Binder edits against a 3-ketoacyl-ACP reductase

The target is a 3-ketoacyl-ACP reductase from Actinomycetes.

Target sequence: MDVVVHAAGVMTLAPLVDTDLDALDRMHRTNIRGTFVVDQQAARRLREGGAIINFSSSVLSLSLPGYSAYAATKGAVEAMTLILARELRGRDITVNAVAPGPTATDLFLKGKDEEAVERIAAQAPLERLGTPKDIAEVISFLAGPARWVNGQVVRANGGIV

Starting minibinder: MRRIIQNAPVRIRDGKVYADIYDIESDEEREVEVPLDGDVEVLHPEYDEEDGVYNAVLLIRER

Predicted complex (target, then binder):
């Protein structure tokens, strides 16, 4: 089975009016163009029974100040995902995106004190941060047994949205 | 045989090629020397001057 997975992209946060345009361009190049190029190669090369799994973010549903540039790139990823699923009609290839919520990684935890982490964790009804294993389980499900899940954005976020 | 296609940063260090491979089973990245035990093909390398790496597509064949 052929599997295509895109890792998380680059994120720079600032209010729209203050966003450094070089940082914007970097997010576009990595998150949008990077996804497009990998999906293009995947569409050319994948065998039947394959899976394409892109990375979005639950932040798209949170409308947080400072996220407009990052969220726009993830909106582009979601749009590409939905359209590519339709374009691969007849190829027996699934195309989905995972939209993680706050996940306990070294990058996420950097610069946050215990109280900030607890506040973020409390936002989800499951009352914790996700873990890399939580996300990996969703990816493995989409990459293997989940053949009827196609053209979807799957939020994996403990219920925060 | 499973094939994995992914984005990866690729760098040259000490005359050898290294890539940051995303692992589906753990949702983590790790640096590996290319080629790996499995076949690895580097596609569409594009140099990124700001980060000093090539952004590339990897085709990984697991044995």
């Amino acid at each position: 089975m052929d599997v295509v997975v895109h890792a998380a992209g680059v994120m720079t946060l600032a209010p729209l009016v203050d966003t450094d345009l070089d940082a914007l361009d970097r997010m576009h190049r990595t998150n949008i163009r990077g996804t497009f190029v990998v999906d293009q190669q995947a569409a050319r090369r994948l065998r039947e029974g394959g899976a394409i799994i892109n990375f979005s973010s639950s932040v798209l549903s949170l409308s947080l100040p400072g996220y407009s540039a990052y969220a726009a790139t993830k909106g582009a990823v979601e749009a590409m995902t939905l359209i590519l699923a339709r374009e691969l009609r007849g190829r027996d290839i699934t195309v989905n995106a995972v939209a993680p919520g706050p996940t306990a990684t070294d990058l996420f935890l950097k610069g946050k004190d215990e109280e900030a982490v607890e506040r973020i964790a409390a936002q989800a009804p499951l009352e914790r941060l996700g873990t890399p294993k939580d996300i990996a389980e969703v990816i493995s499900f989409l990459a293997g047994p989940a053949r009827w899940v196609n053209g979807q954005v799957v939020r994996a976020n403990g219920g925060i949205v | 045989m499973r094939r994995i296609i992914q984005n990866a940063p690729v760098r040259i260090r000490d005359g050898k090629v290294y890539a940051d491979i995303y692992d589906i089973e753990s949702d983590e990245e790790r640096e590996v020397e290319v080629p790996l035990d499995g076949d690895v093909e580097v596609l569409h390398p594009e140099y990124d001057e700001e980060d000093g790496v090539y952004n590339a597509v990897l085709l990984i064949r697991e044995r």

All structures and binding effects described here are predicted by computation, not measured in a laboratory.

Trial 1. True or false: R3P/E50V would cost the starting binder some of its binding. Prediction: true, and the loss is large. The binder's R3, in its first strand, pairs backbone to backbone with target V3 and forms a salt bridge with target D2. Its E50, in a loop, bridges to target R26. The variant has no reliable modelled position. Proline lacks the amide hydrogen used in strand pairing, and valine has no charge, so either edit could be responsible. The starting design remains the running best.

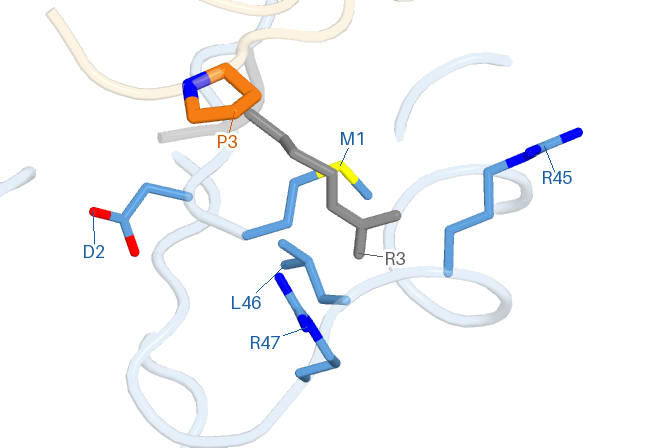
R3P near target D2, R45 and R47, with the old side chain gray, the new one orange and target residues blue. Dashes in these pictures mark polar contacts in a single prediction; the discussion ignores those that don't recur across predictions.

Trial 2. Assess whether E46Y damages binding to the target. Prediction: it does; binding suffers. The binder's E46, in the fourth strand, forms a salt bridge with R33 on a target helix. With tyrosine there, the binder's placement becomes uncertain. A neutral aromatic ring is probably a poor substitute for an acid opposite this arginine, and the edit is dropped.

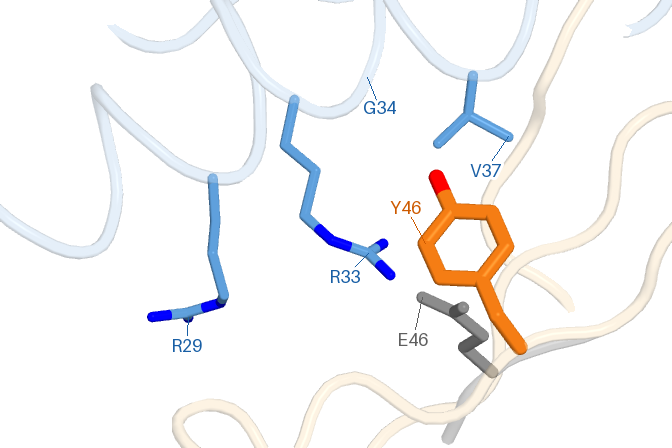
E46Y beside target R29, R33, G34 and V37.

Trial 3. Is the I5A version a better binder than the running best? Prediction: no, it is a far poorer one. The binder's I5 hydrogen-bonds through its backbone to target V3 and V5 and rests against target V4. Alanine could make the same backbone bonds, yet no dependable complex emerges. This suggests that the side chain matters too: isoleucine both favors strand geometry and supplies hydrophobic bulk. I5 stays.

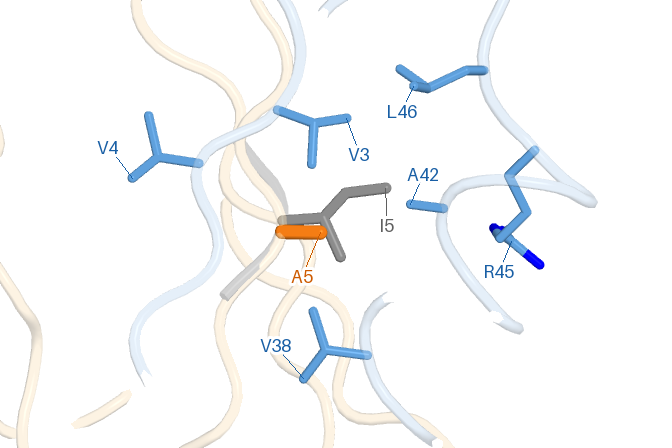
I5A among target V3, V4, V38, A42 and L46.

Trial 4. Classify R3Q/E46K as affinity-enhancing, affinity-reducing or neutral. Prediction: strongly affinity-reducing. Glutamine at binder position 3 can still pair as a strand but gives up the charge that attracts target D2. Lysine at 46 puts a positive charge where an acid meets target R33. The variant's binding arrangement is unresolved, and the harm cannot be divided between the edits. Neither is kept.

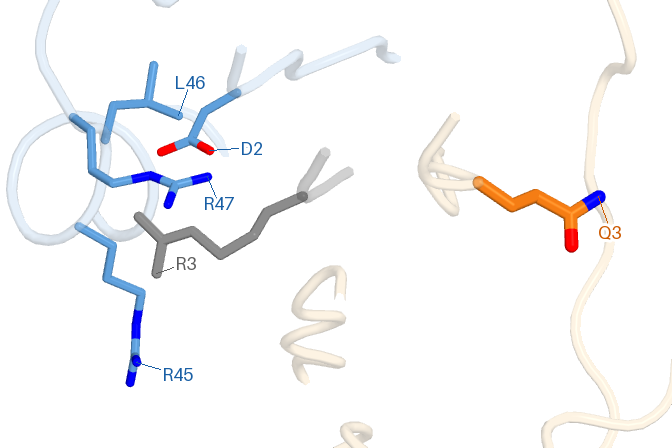
R3Q near target D2, R45 and R47, with the variant laid onto the earlier design's pose.

Trial 5. Could D51E cost the binder some of its grip? Prediction: no, the grip stays about as before. The binder's loop residue D51 forms a salt bridge with target R26, whereas the longer glutamate only grazes it. Meanwhile, binder D48 gains a bridge to target R29, which may compensate. The running best keeps D51.

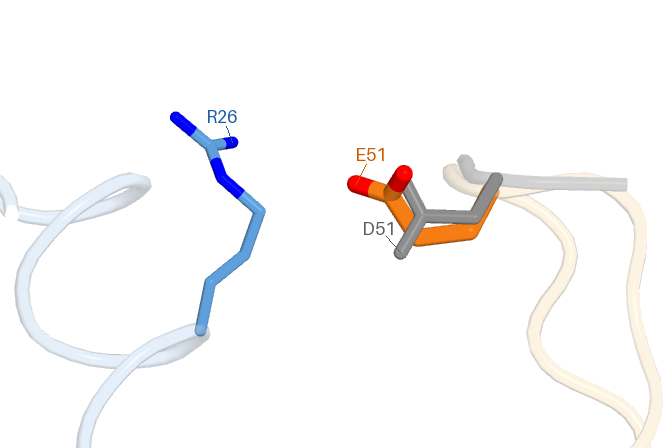
D51E next to target R26.

Trial 6. True or false: D27S/L43K would weaken binding. Prediction: true, by a wide margin. The binder's D27, in the third strand, lies against P132, I135 and A136 of a target helix, and its L43, in the fourth, lies against target R45. No trustworthy pose is found for the variant. Serine offers less surface, and lysine brings a like charge toward R45; either might explain the loss. Both are discarded.

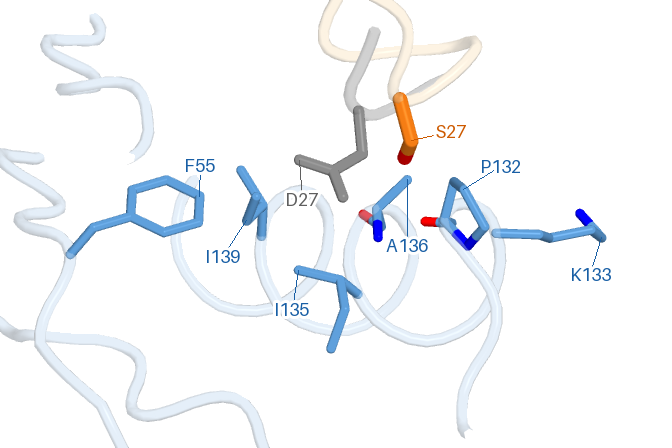
D27S near target P132, I135 and A136, with the variant laid onto the earlier design's pose.

Trial 7. Assess whether D27Q/E29I damages binding. Prediction: it does; binding declines. Glutamine lengthens and neutralizes the binder side chain facing target P132, I135 and A136. Binder E29, in the same strand, has no lasting target contact to lose. That casts some suspicion on D27Q, but the variant cannot be placed with confidence, and E29I could act through the binder's own fold. The running best is unchanged.

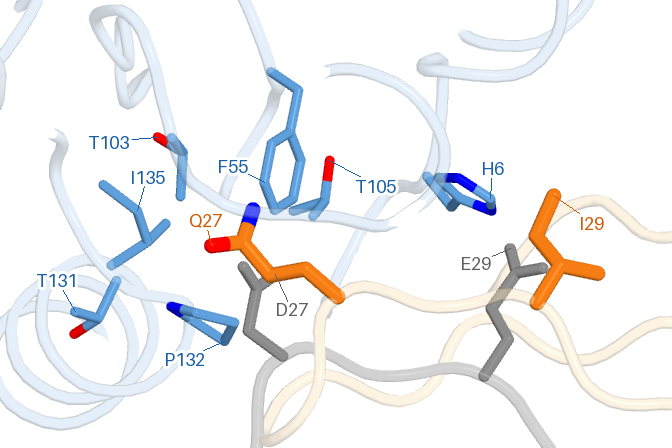
D27Q/E29I with target H6, F55, P132 and I135.

Trial 8. Does I5M/Q6V make a better binder than the running best? Prediction: no, a much poorer one. Both edits fall in the binder's first strand, where I5 pairs with the target and Q6 only brushes target V5 and V38. The modelled complex becomes unreliable. Methionine is hydrophobic but flexible and unbranched, so, together with I5A, this hints that isoleucine's shape matters. Q6V may also contribute, and neither edit is carried forward.

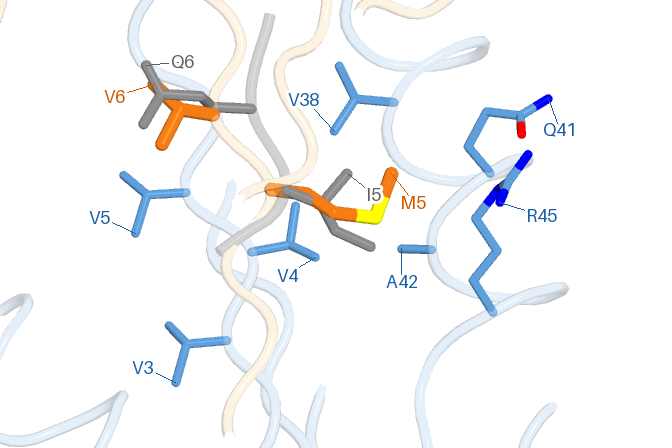
I5M/Q6V near target V3, V4, V5 and V38.

Trial 9. Is V57I affinity-enhancing, affinity-reducing or neutral? Prediction: neutral. The binder's V57, in the fifth strand, touches V38 and Q41 on a target helix. Isoleucine keeps Q41 and trades V38 for V37. One branched hydrophobic side chain seems to serve about as well as the other, and valine stays.

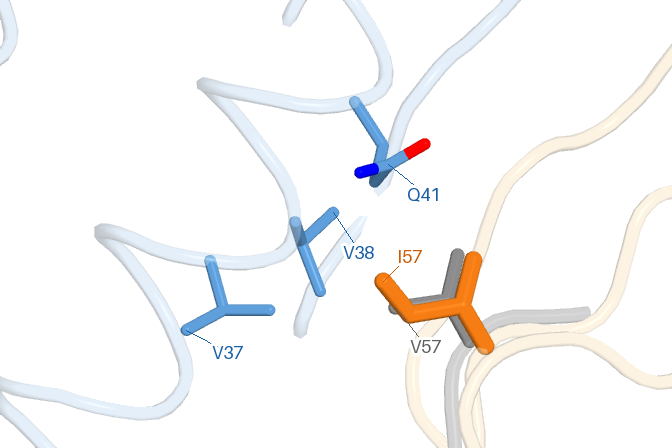
V57I against target V37, V38 and Q41.

Trial 10. Could P45A loosen the binder's grip? Prediction: no, the grip tightens. Neither proline nor alanine at this position in the binder's fourth strand makes steady contact with the target, but nearby binder L43 gains contact with target Q41. The benefit is probably indirect: removing proline's backbone constraint may let the strand settle against the helix. P45A enters the running best.

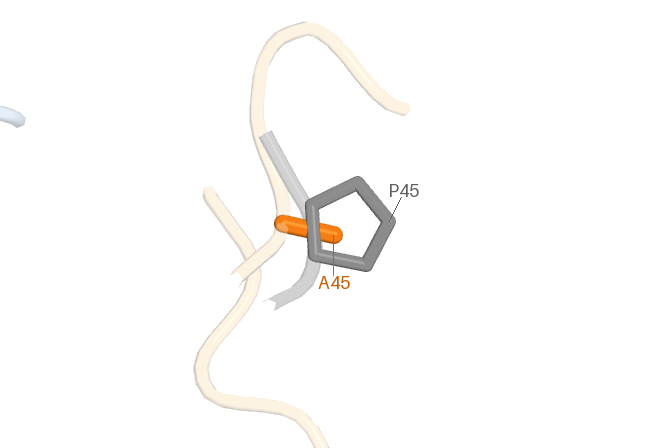
P45A, with no target residue close enough to be drawn.

Trial 11. True or false: adding L43W/L59M would cost some binding. Prediction: false; it gains a great deal. Like leucine, the binder's W43 lies against target Q41 and R45, and its backbone now hydrogen-bonds to R45. Binder position 59, in the fifth strand, has no steady target contact before or after. The first strand also adjusts: binder I5 exchanges target A42 for D2 and L46, binder N7 gains a hydrogen bond to the backbone of target G34, and binder R3 loses its bond to the backbone of R45. A broad indole suits long arginine and glutamine side chains, making W43 the likelier contributor, though it is not tested alone. Both edits join P45A in the running best.

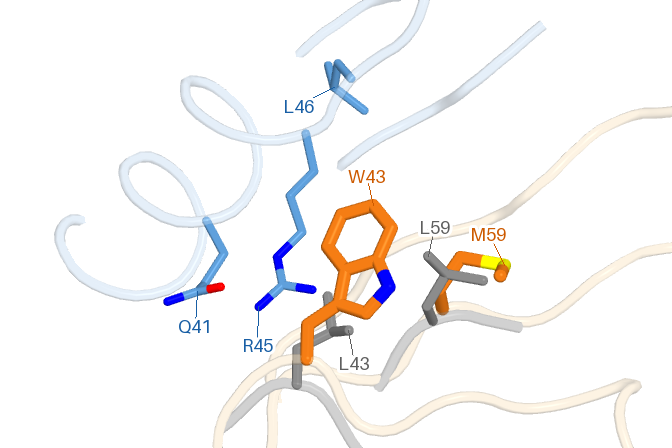
L43W/L59M with target Q41, R45 and L46.

Trial 12. Assess whether Y22L/E29A damages binding. Prediction: it does; binding weakens. The binder's Y22, in the second strand, spans a hydrophobic patch of target V5, A7, F55 and I139. Leucine keeps V5 and A7 but no longer reaches F55 or I139. At binder position 29, alanine gives up only a faint touch on target A8. Losing the aromatic ring is the more plausible cause, although the edits are not separated. Both are dropped.

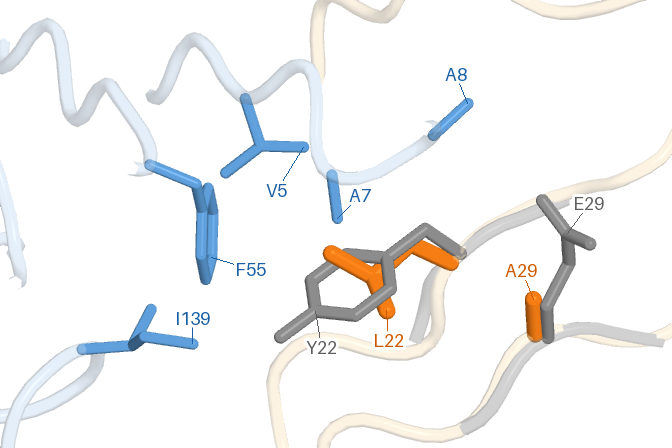
Y22L/E29A near target V5, A7, A8, F55 and I139.

Trial 13. Does D51G improve on the running best? Prediction: no, it binds far more poorly. By now the binder's D51 only skims target R26, and glycine makes no steady contact. The larger changes lie nearby: binder D48 and E50 both lose salt bridges to target R29. New contacts, from binder E46 to target R33 and from binder Y54 and N55 to R29, apparently do not compensate. Since glutamate is tolerated here in trial 5, the loop may need the negative charge, or a backbone less flexible than glycine's. D51 is retained.

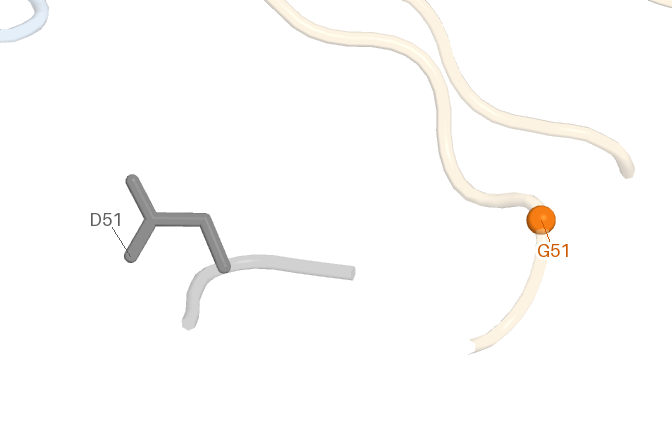
D51G, with the old binder laid onto the new pose and no target residue close enough to be drawn.

Trial 14. Classify H44Y as affinity-enhancing, affinity-reducing or neutral. Prediction: affinity-reducing. The binder's H44, in the fourth strand, sits against target V37 and Q41, and tyrosine touches the same residues. The contacts do not explain the decline, though the larger ring may fit less comfortably. Histidine stays.

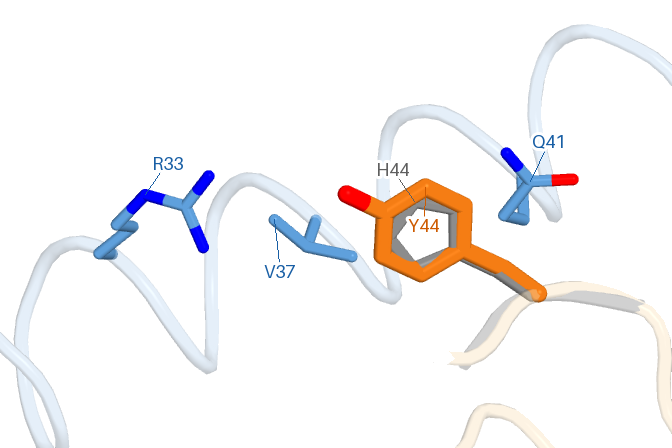
H44Y beside target R33, V37 and Q41.

Trial 15. Could R2V cost the binder some of its grip? Prediction: yes, the grip loosens sharply. The binder's R2, at the start of the first strand, leans on target V3. With valine, the binder has no well-defined place on the target. So modest a contact hardly explains so large a loss; arginine's length or charge may also support the binder's own structure. The edit is not kept.

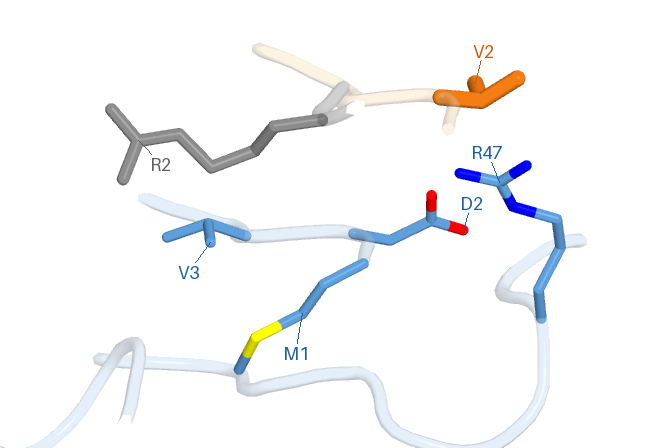
R2V near target M1, D2, V3 and R47, with the variant laid onto the earlier design's pose.

Trial 16. True or false: W43Q/V57Y would cost some binding. Prediction: true, much of it is lost. Glutamine removes the binder's broad ring from target Q41 and R45, while tyrosine puts a bulky one where binder V57 meets target V38 and Q41. The resulting pose is uncertain. Lost surface at 43, crowding at 57, or both could be the reason, and the running best stands.

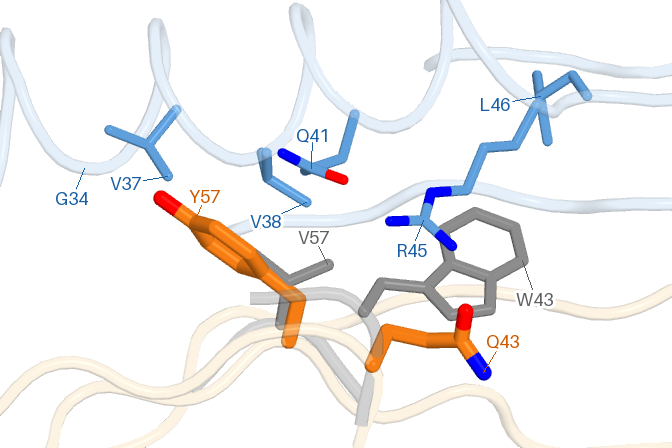
W43Q/V57Y near target V38, Q41 and R45, with the variant laid onto the earlier design's pose.

The best design overall carries L43W/P45A/L59M. It is predicted to bind far better than the starting design, with a confidently modelled interface.

Final minibinder: MRRIIQNAPVRIRDGKVYADIYDIESDEEREVEVPLDGDVEVWHAEYDEEDGVYNAVLMIRER

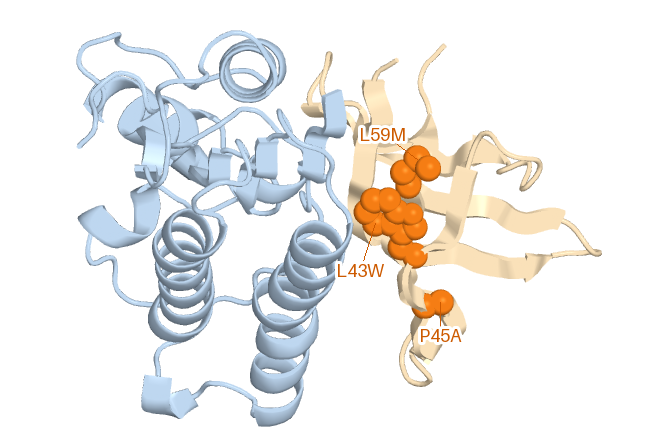
The final complex, with the target pale blue, the binder pale orange and side chains that differ from the start as orange spheres.

What does this target want from a binder? The predictions favor a first strand that pairs with the target's N-terminal strand through binder positions 3 and 5. They favor isoleucine at 5, arginine at 2 and, less certainly, arginine at 3 opposite target D2. On the hydrophobic patch around target F55 and I139, the favored design has an aromatic Y22, with I24 alongside and D27 against the P132 helix.

Along the target helix from V37 to R45, the predictions favor tryptophan at binder position 43 (tested together with M59), histidine at 44, alanine over proline at 45, and valine or isoleucine at 57. Opposite target R26, R29 and R33, they favor acids at binder positions 46, 48, 50 and 51.

The clearest edits to avoid, each predicted to weaken binding on its own, are R2V, I5A, H44Y, E46Y and D51G. Proline in the pairing strand, a smaller side chain at 22, replacement of D27, lysine facing the target's arginines and a bulky ring at 57 also look unfavorable, though each appears only alongside another edit.